Binder design against a Sphingomonas spore coat protein U domain

The target is a spore coat protein U domain-containing protein from Sphingomonas.

Target sequence: MPLFFLPIAAVVAAQAQPGTASTTVIYGVLAPVCTVEIATPAAVVSLDIRGAQSITPVTYHCNDVNGFTRQVSSQNGGALVRGTQRIGYRISQDGDAEIAIADASLAAPIVSTVGGSASVTGTSGMLSITVPVVPERLLAGDYTDVITIEITPN

Starting minibinder sequence: MSEEIEKFVKDFSEDIKERAFEMLEKVVEKYKDKIEKLEVVDGKIRITPKGGGVVVILFLILKAVN

Predicted structure:
Amino acid sequence: MPLFFLPIAAVVAAQAQPGTASTTVIYGVLAPVCTVEIATPAAVVSLDIRGAQSITPVTYHCNDVNGFTRQVSSQNGGALVRGTQRIGYRISQDGDAEIAIADASLAAPIVSTVGGSASVTGTSGMLSITVPVVPERLLAGDYTDVITIEITPN
Amino acid sequence: MSEEIEKFVKDFSEDIKERAFEMLEKVVEKYKDKIEKLEVVDGKIRITPKGGGVVVILFLILKAVN
């Protein structure tokens, strides 16, 4: 007749471990990661196109629930420049209302705020340029400008 | 910094390379005290400001001919 009476009373007491007792503090310092994607770092602007001409799609993303501030600026204040010669232009961006630009001058930077939902999901649109006036006596040569697109997490 | 700008413009035509370099140096100078990193990624200049965020540069060229 087998006896099943071997109760092993395993008292698992919580054991304090000397020198290793610690509160594990898990803290996350989540710096926002922002990106701006363009299809081309350099684009040719045509005088033969009288309306808006597509330059590059732009995709904005920032993993910040508070969204971001976008600043679009021009080195030459919204003009293609060669020496003292200037060809003024305007920019447009399609897409969500928060990133849209309606045929605006870059004589001053354009500042926009994008909410956290669009910021985290990502939002995009085509950036376009219009040259509304061509100078009558345009000198031959290369006219240039630089657009900077900066996004800053809020 | 100048080294990264030289990499960026190296494939530009000789006609505009010097001008592109000068314009890009002025843009970078604007951010010089705020720059954490400047890099060329997939042929594109990317600036990382010290406070976070990103700056991307788009170069525009219009060639007027006789």

All structures and effects described here come from a computational model and have not been verified by experiment.

The first design makes the replacements F59A and L60F in the binder, and is predicted to impair binding severely. In the starting design, both residues belong to the binder's third strand, which hydrogen-bonds to target strands on either side. F59 covers target A42, T144 and V146, while L60 sits among target V45, Y89, I129 and I147. Alanine removes most of one nonpolar surface and phenylalanine may overfill the other site, but the model cannot place this variant reliably. The starting design remains the current lead.

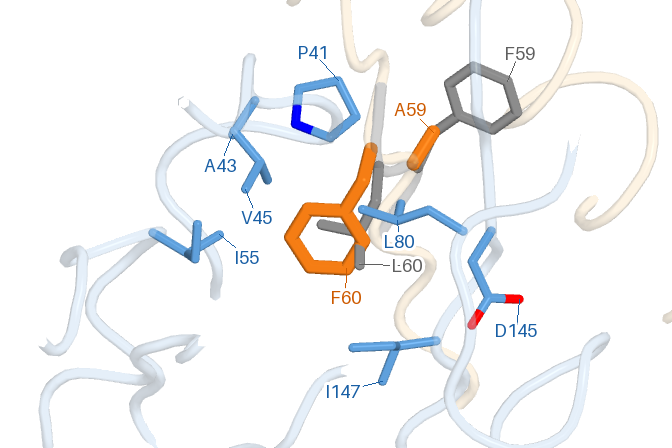
L60F and F59A near target V45, I55, L80 and I147, with old side chains in gray, new ones in orange and target residues in blue. Throughout, dashed lines are the polar contacts of just the one model drawn; the text follows the consensus of the predictions, so the two can differ.

With V27Q and V55H, the modelled interaction gets much weaker. V27, on the binder's second helix, rests against target Q75 and V146, and V55, on the third strand, meets target E150. Both valines give way to larger, polar side chains that may be harder to bury. No dependable arrangement emerges to show which matters more.

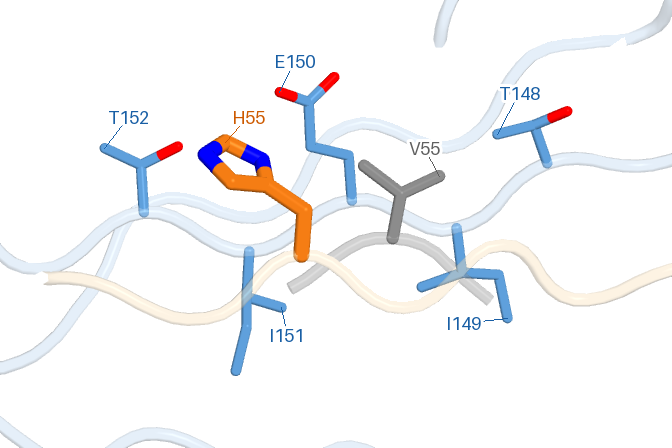
V55H beside target T148, I149 and E150.

Pairing Y31L with L60N is expected to give a far weaker binder. Leucine cannot make the hydrogen bond that Y31, on the second helix, offers target E150. Asparagine puts an amide into the largely nonpolar site of binder L60, where it would probably lack partners. Either could be costly, and the position of the binder becomes uncertain.

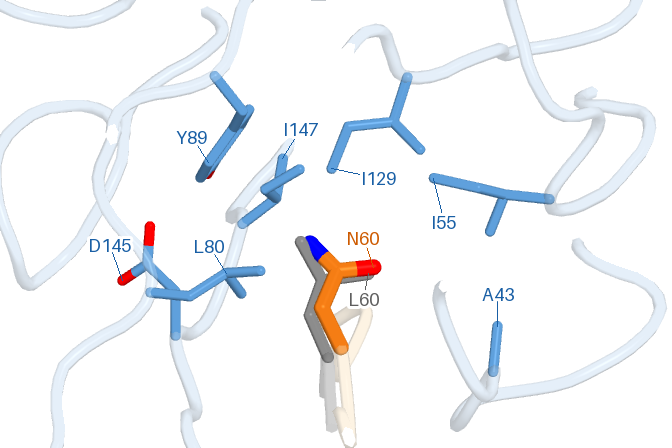
L60N near target L80, Y89, I129 and I147.

The replacements V54W and F59L are predicted to diminish binding. On the third strand, V54 contacts target C34, T35, V36 and I151. Tryptophan adds a hydrogen bond to the target C34 backbone but gives up side-chain contact with target V36 and I151, while L59 no longer reaches target T144. Both keep their backbone hydrogen bonds, which suggests that the loss lies in side-chain fit.

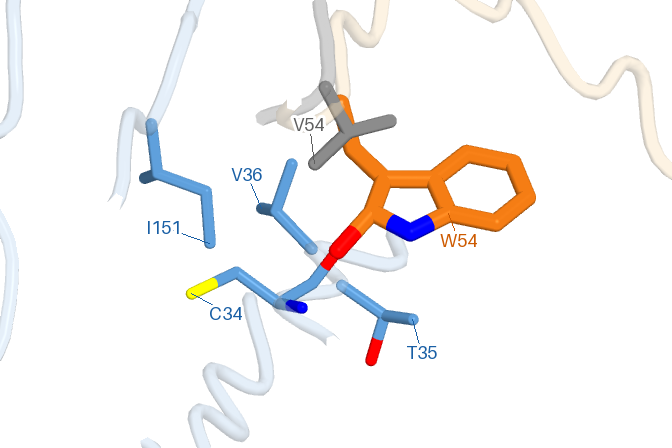
V54W with target C34, T35, V36 and I151.

A design carrying G53I and V54K is expected to be a much weaker binder. G53 only grazes the target around I151 to P153, and isoleucine would restrict a flexible part of the binder's strand. Lysine brings a charge to the mostly nonpolar patch that V54 occupies. These explanations are tentative, since the model finds no convincing complex.

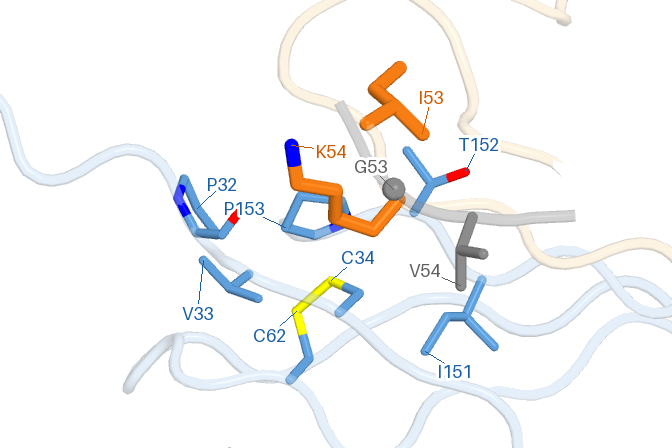
V54K and G53I, laid onto the earlier design's pose, near target C34, I151 and P153.

R19E with G53R is predicted to impair binding sharply. From the second helix, R19 hydrogen-bonds to target T144 and to the backbone of target V81 and D142. Glutamate cannot donate those bonds and would bring a negative charge near target D142. Binder position 53 also loses its glycine again, and with no reliable placement the two effects cannot be separated.

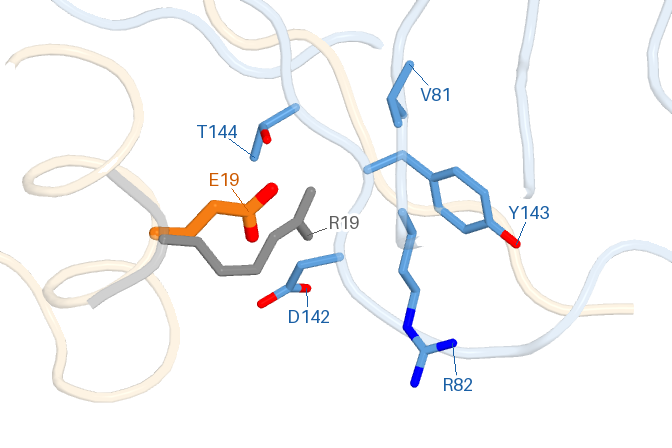
R19E, laid onto the earlier design's pose, near target V81, R82, D142 and T144.

The design with I16V and P49L is predicted to boost binding greatly. On the second helix, the smaller V16 preserves the contact with target D142. On the second strand, leucine lies against target E150, which proline only brushed, and binder G52 gains a backbone hydrogen bond with target C34. Removing proline may free the nearby chain to extend its strand pairing, although neither replacement is tested alone. This design becomes the current lead, and both replacements carry forward.

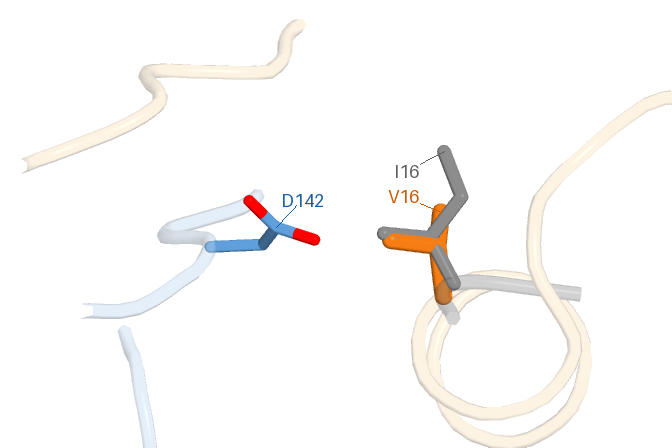
I16V beside target D142.

When G51Y and G52M are added, the modelled interaction gets weaker. Y51, in the loop before the third strand, hydrogen-bonds to target E150 and touches target T152, and M52 meets target P32 and P153. However, the backbone bond from binder position 52 to target C34 disappears. The new side-chain contacts apparently do not make up for the lost pairing or the flexibility of the glycines.

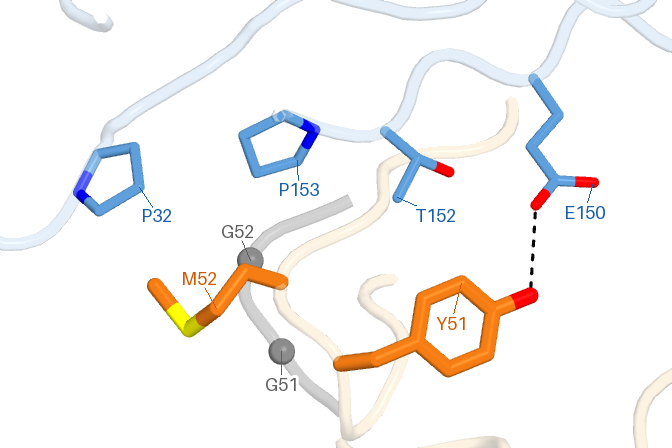
G52M and G51Y with target P32, E150, T152 and P153.

V27M together with G53N is predicted to diminish binding. In the current lead, both positions make only glancing contact with the target. The binder now settles in a different pose, with M27 just skimming target E150 and N53 skimming target P153. Such faint contacts do not explain the result.

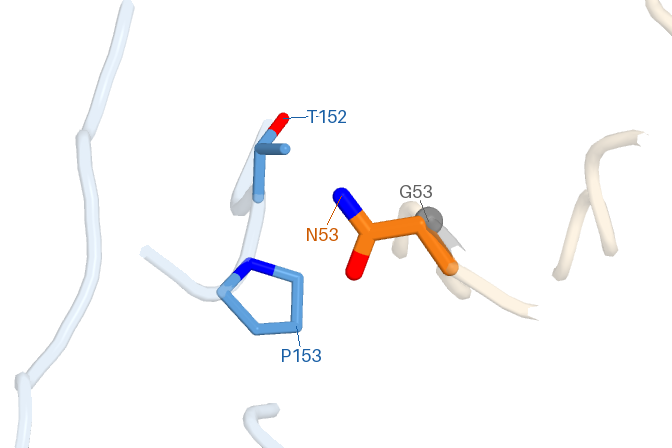
G53N near target T152 and P153, with the old binder laid onto the new pose.

The combination of M23I and V56I is expected to make a weaker binder. From the second helix, M23 stretches across target Q75, T144, D145 and V146, whereas the shorter, branched isoleucine reaches only the first and last of these. On the third strand, I56 loosens the contacts of V56 with target V36 and I149 and loses the backbone bond to the latter. Either loss could account for the decline.

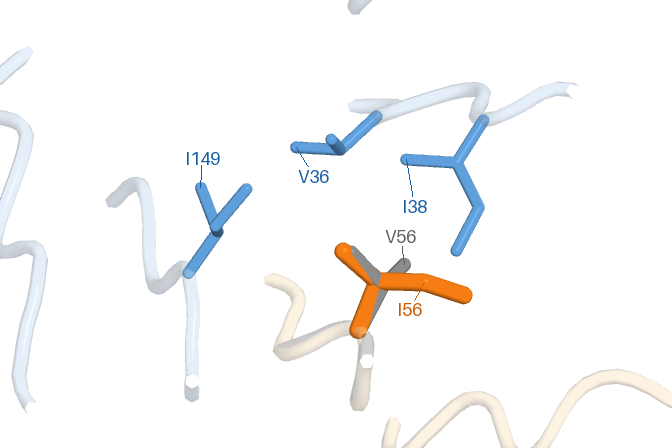
V56I near target V36, I38 and I149.

The double replacement F59A and L62A is predicted to impair binding. Both alanines retain their backbone hydrogen bonds, but A59 loses target T144 and V146, and A62 loses side-chain contact with target L80, I87 and Y143. The strand thus stays paired while covering less of the target. That F59A can keep its place here casts suspicion on L60F in the first design, though the surrounding sequences differ.

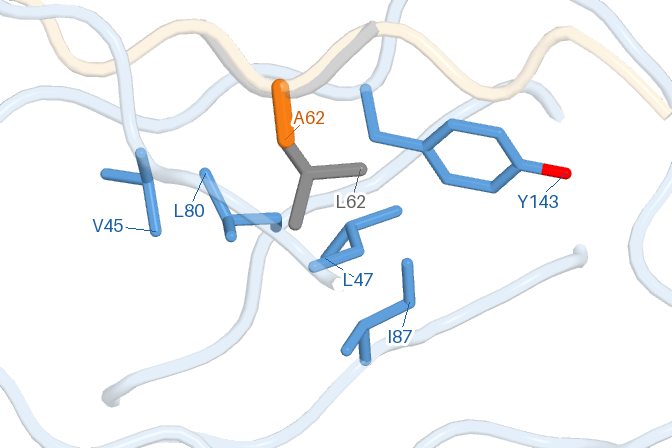
L62A with target V45, L47, L80, I87 and Y143.

With G52D and N66T, the modelled interaction gets far weaker. D52 makes no lasting contact, so the backbone bond to target C34 is gone. The terminal T66, in place of an asparagine that hardly met the target, contacts target L138 and Y143 and pairs with target G141. Those are the partners of binder A64 in the current lead, which suggests that this end of the strand has slipped by two residues in the altered pose.

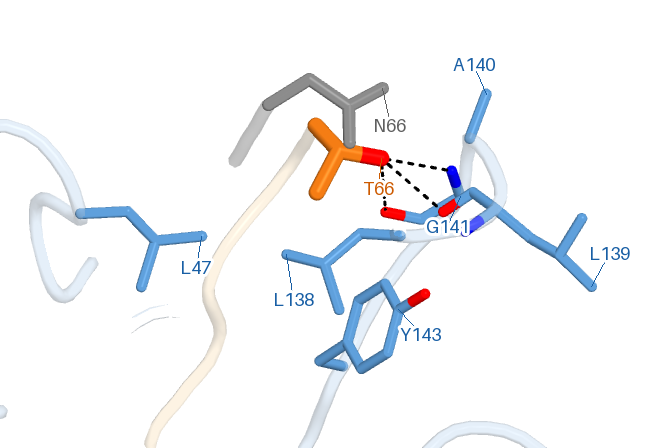
N66T near target L138, G141 and Y143, with the old binder laid onto the new pose.

L49G combined with L58I is predicted to diminish binding substantially. Glycine gives up the leucine's contact with target E150 and instead forms a backbone bond with target C34, implying a local rearrangement. On the third strand, I58 stays paired with target I147 but trades side-chain contacts with target I55 and I147 for one with target T56. Binder M23 also loses target T144 and D145, so the disturbance extends to the helix.

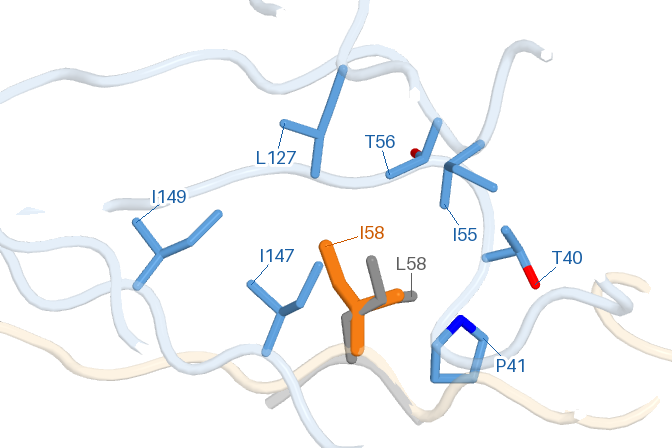
L58I near target I55, T56 and I147.

A design with L58V and A64H is predicted to improve binding. V58 keeps the backbone bond to target I147 while shedding the leucine's side-chain contacts, and binder L60 now reaches target I55 instead of I129. At the end of the third strand, H64 preserves the alanine's contacts with target L138, G141 and Y143 and adds a hydrogen bond to the target L138 backbone. That bond is a plausible source of the gain, but the replacements are not separated. Both are kept, and this design becomes the current lead.

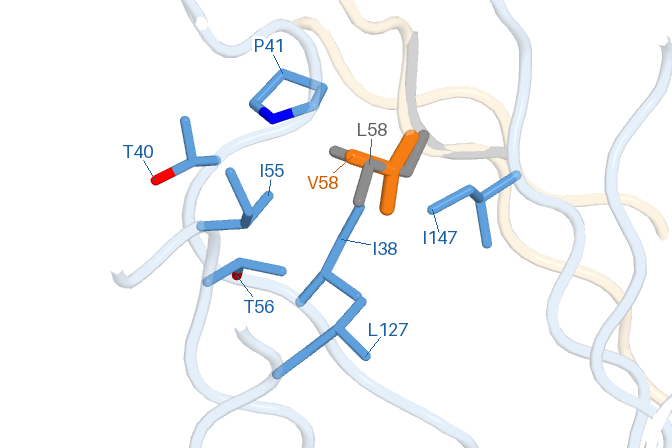
L58V near target I55, T56 and I147.

Adding V55T and V56I is expected to produce a much weaker binder. Threonine resembles valine in shape but is more polar, and it has only marginal contact with target E150. This time I56 keeps its contacts with target V36 and I149 and adds target I38, so simple crowding is not an evident cause. Elsewhere, binder K44 loses its hydrogen bond to target I38 and binder L24 leaves target V146. The contacts only partly explain so large a drop.

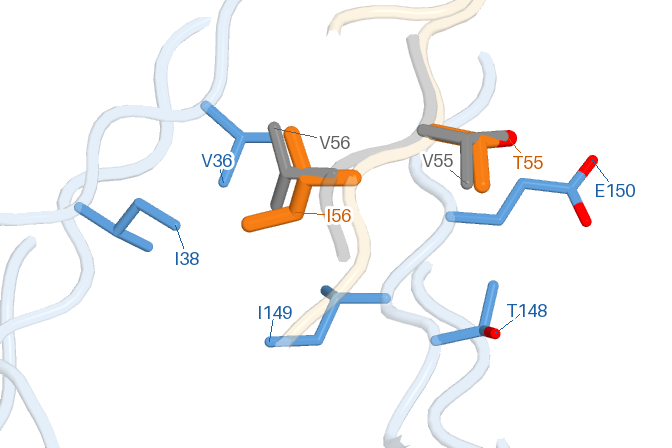
V56I and V55T with target V36, I38, I149 and E150.

F59M with the reversion H64A is predicted to impair binding strongly. The pose changes, and M59 touches only target V146, without the backbone bonds of F59 to target P41 and A43. A64 moves to target V45, L47 and Y143, the site of binder L62 in the current lead, again suggesting a slip of two residues. Since earlier designs hold their alignment with A64, the loss of histidine is unlikely to be the whole explanation.

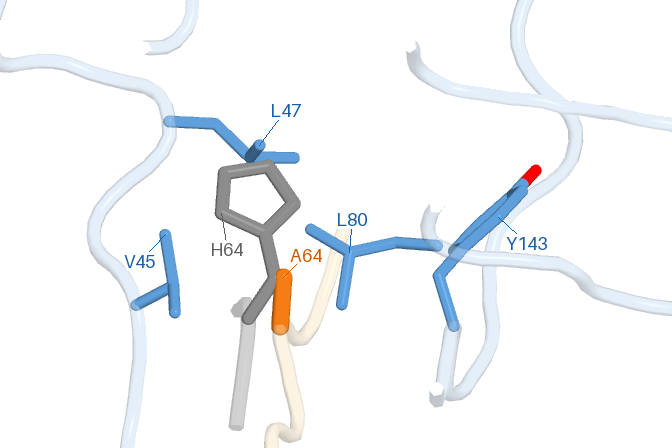
H64A near target V45, L47 and Y143, with the old binder laid onto the new pose.

After the replacements V56L and K63R, the modelled interaction gets weaker. L56 keeps its backbone bond to target I149, but its side chain leaves that residue and lies against target V36, E37 and I38. Further along the strand, R63 touches target D142 without forming the salt bridge made by lysine. Retaining a positive charge does not guarantee the same geometry, though either replacement may be responsible.

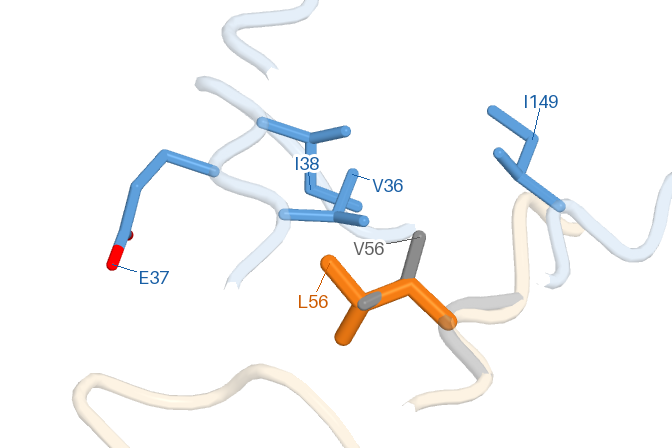
V56L with target V36, E37, I38 and I149.

The best design overall carries I16V, P49L, L58V and A64H. It is expected to be a far stronger binder than the starting design, and its interface is modelled with confidence.

Its sequence is: MSEEIEKFVKDFSEDVKERAFEMLEKVVEKYKDKIEKLEVVDGKIRITLKGGGVVVIVFLILKHVN

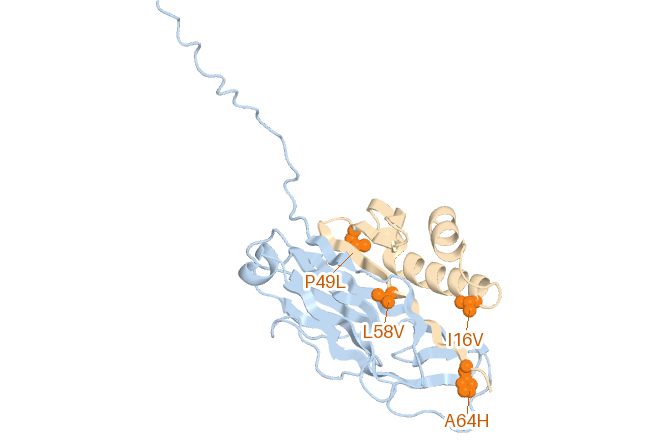
The whole final complex, with the target in pale blue, the binder in pale orange and the side chains that differ from the start as orange spheres.

The predictions favor a binder strand that pairs along its length with target G141 to I151, with further backbone bonds to target C34, P41, A43 and V45. Its side chains are mostly nonpolar and closely sized: valines at binder positions 54 to 56, phenylalanine at 59 across target A42, T144 and V146, and leucines at 60 and 62 in the hydrophobic groove around target V45 and L80. Valine suffices at 58. At the ends of the strand, the favored binder has glycines at 51 to 53, a nearby leucine at 49 against target E150, lysine at 63 for target D142, and histidine at 64 for the target L138 backbone. Its second helix supplies hydrogen-bond donors at 19 and 31 and a long, flexible methionine at 23.

The predictions disfavor designs that put polar or charged groups in the strand's nonpolar sites, shrink F59 or L62, enlarge V54, V56 or L60, or replace the three glycines. Because the replacements come in pairs, these preferences are inferences at any single position. Together they suggest that new side-chain contacts are a poor trade for disturbed strand pairing.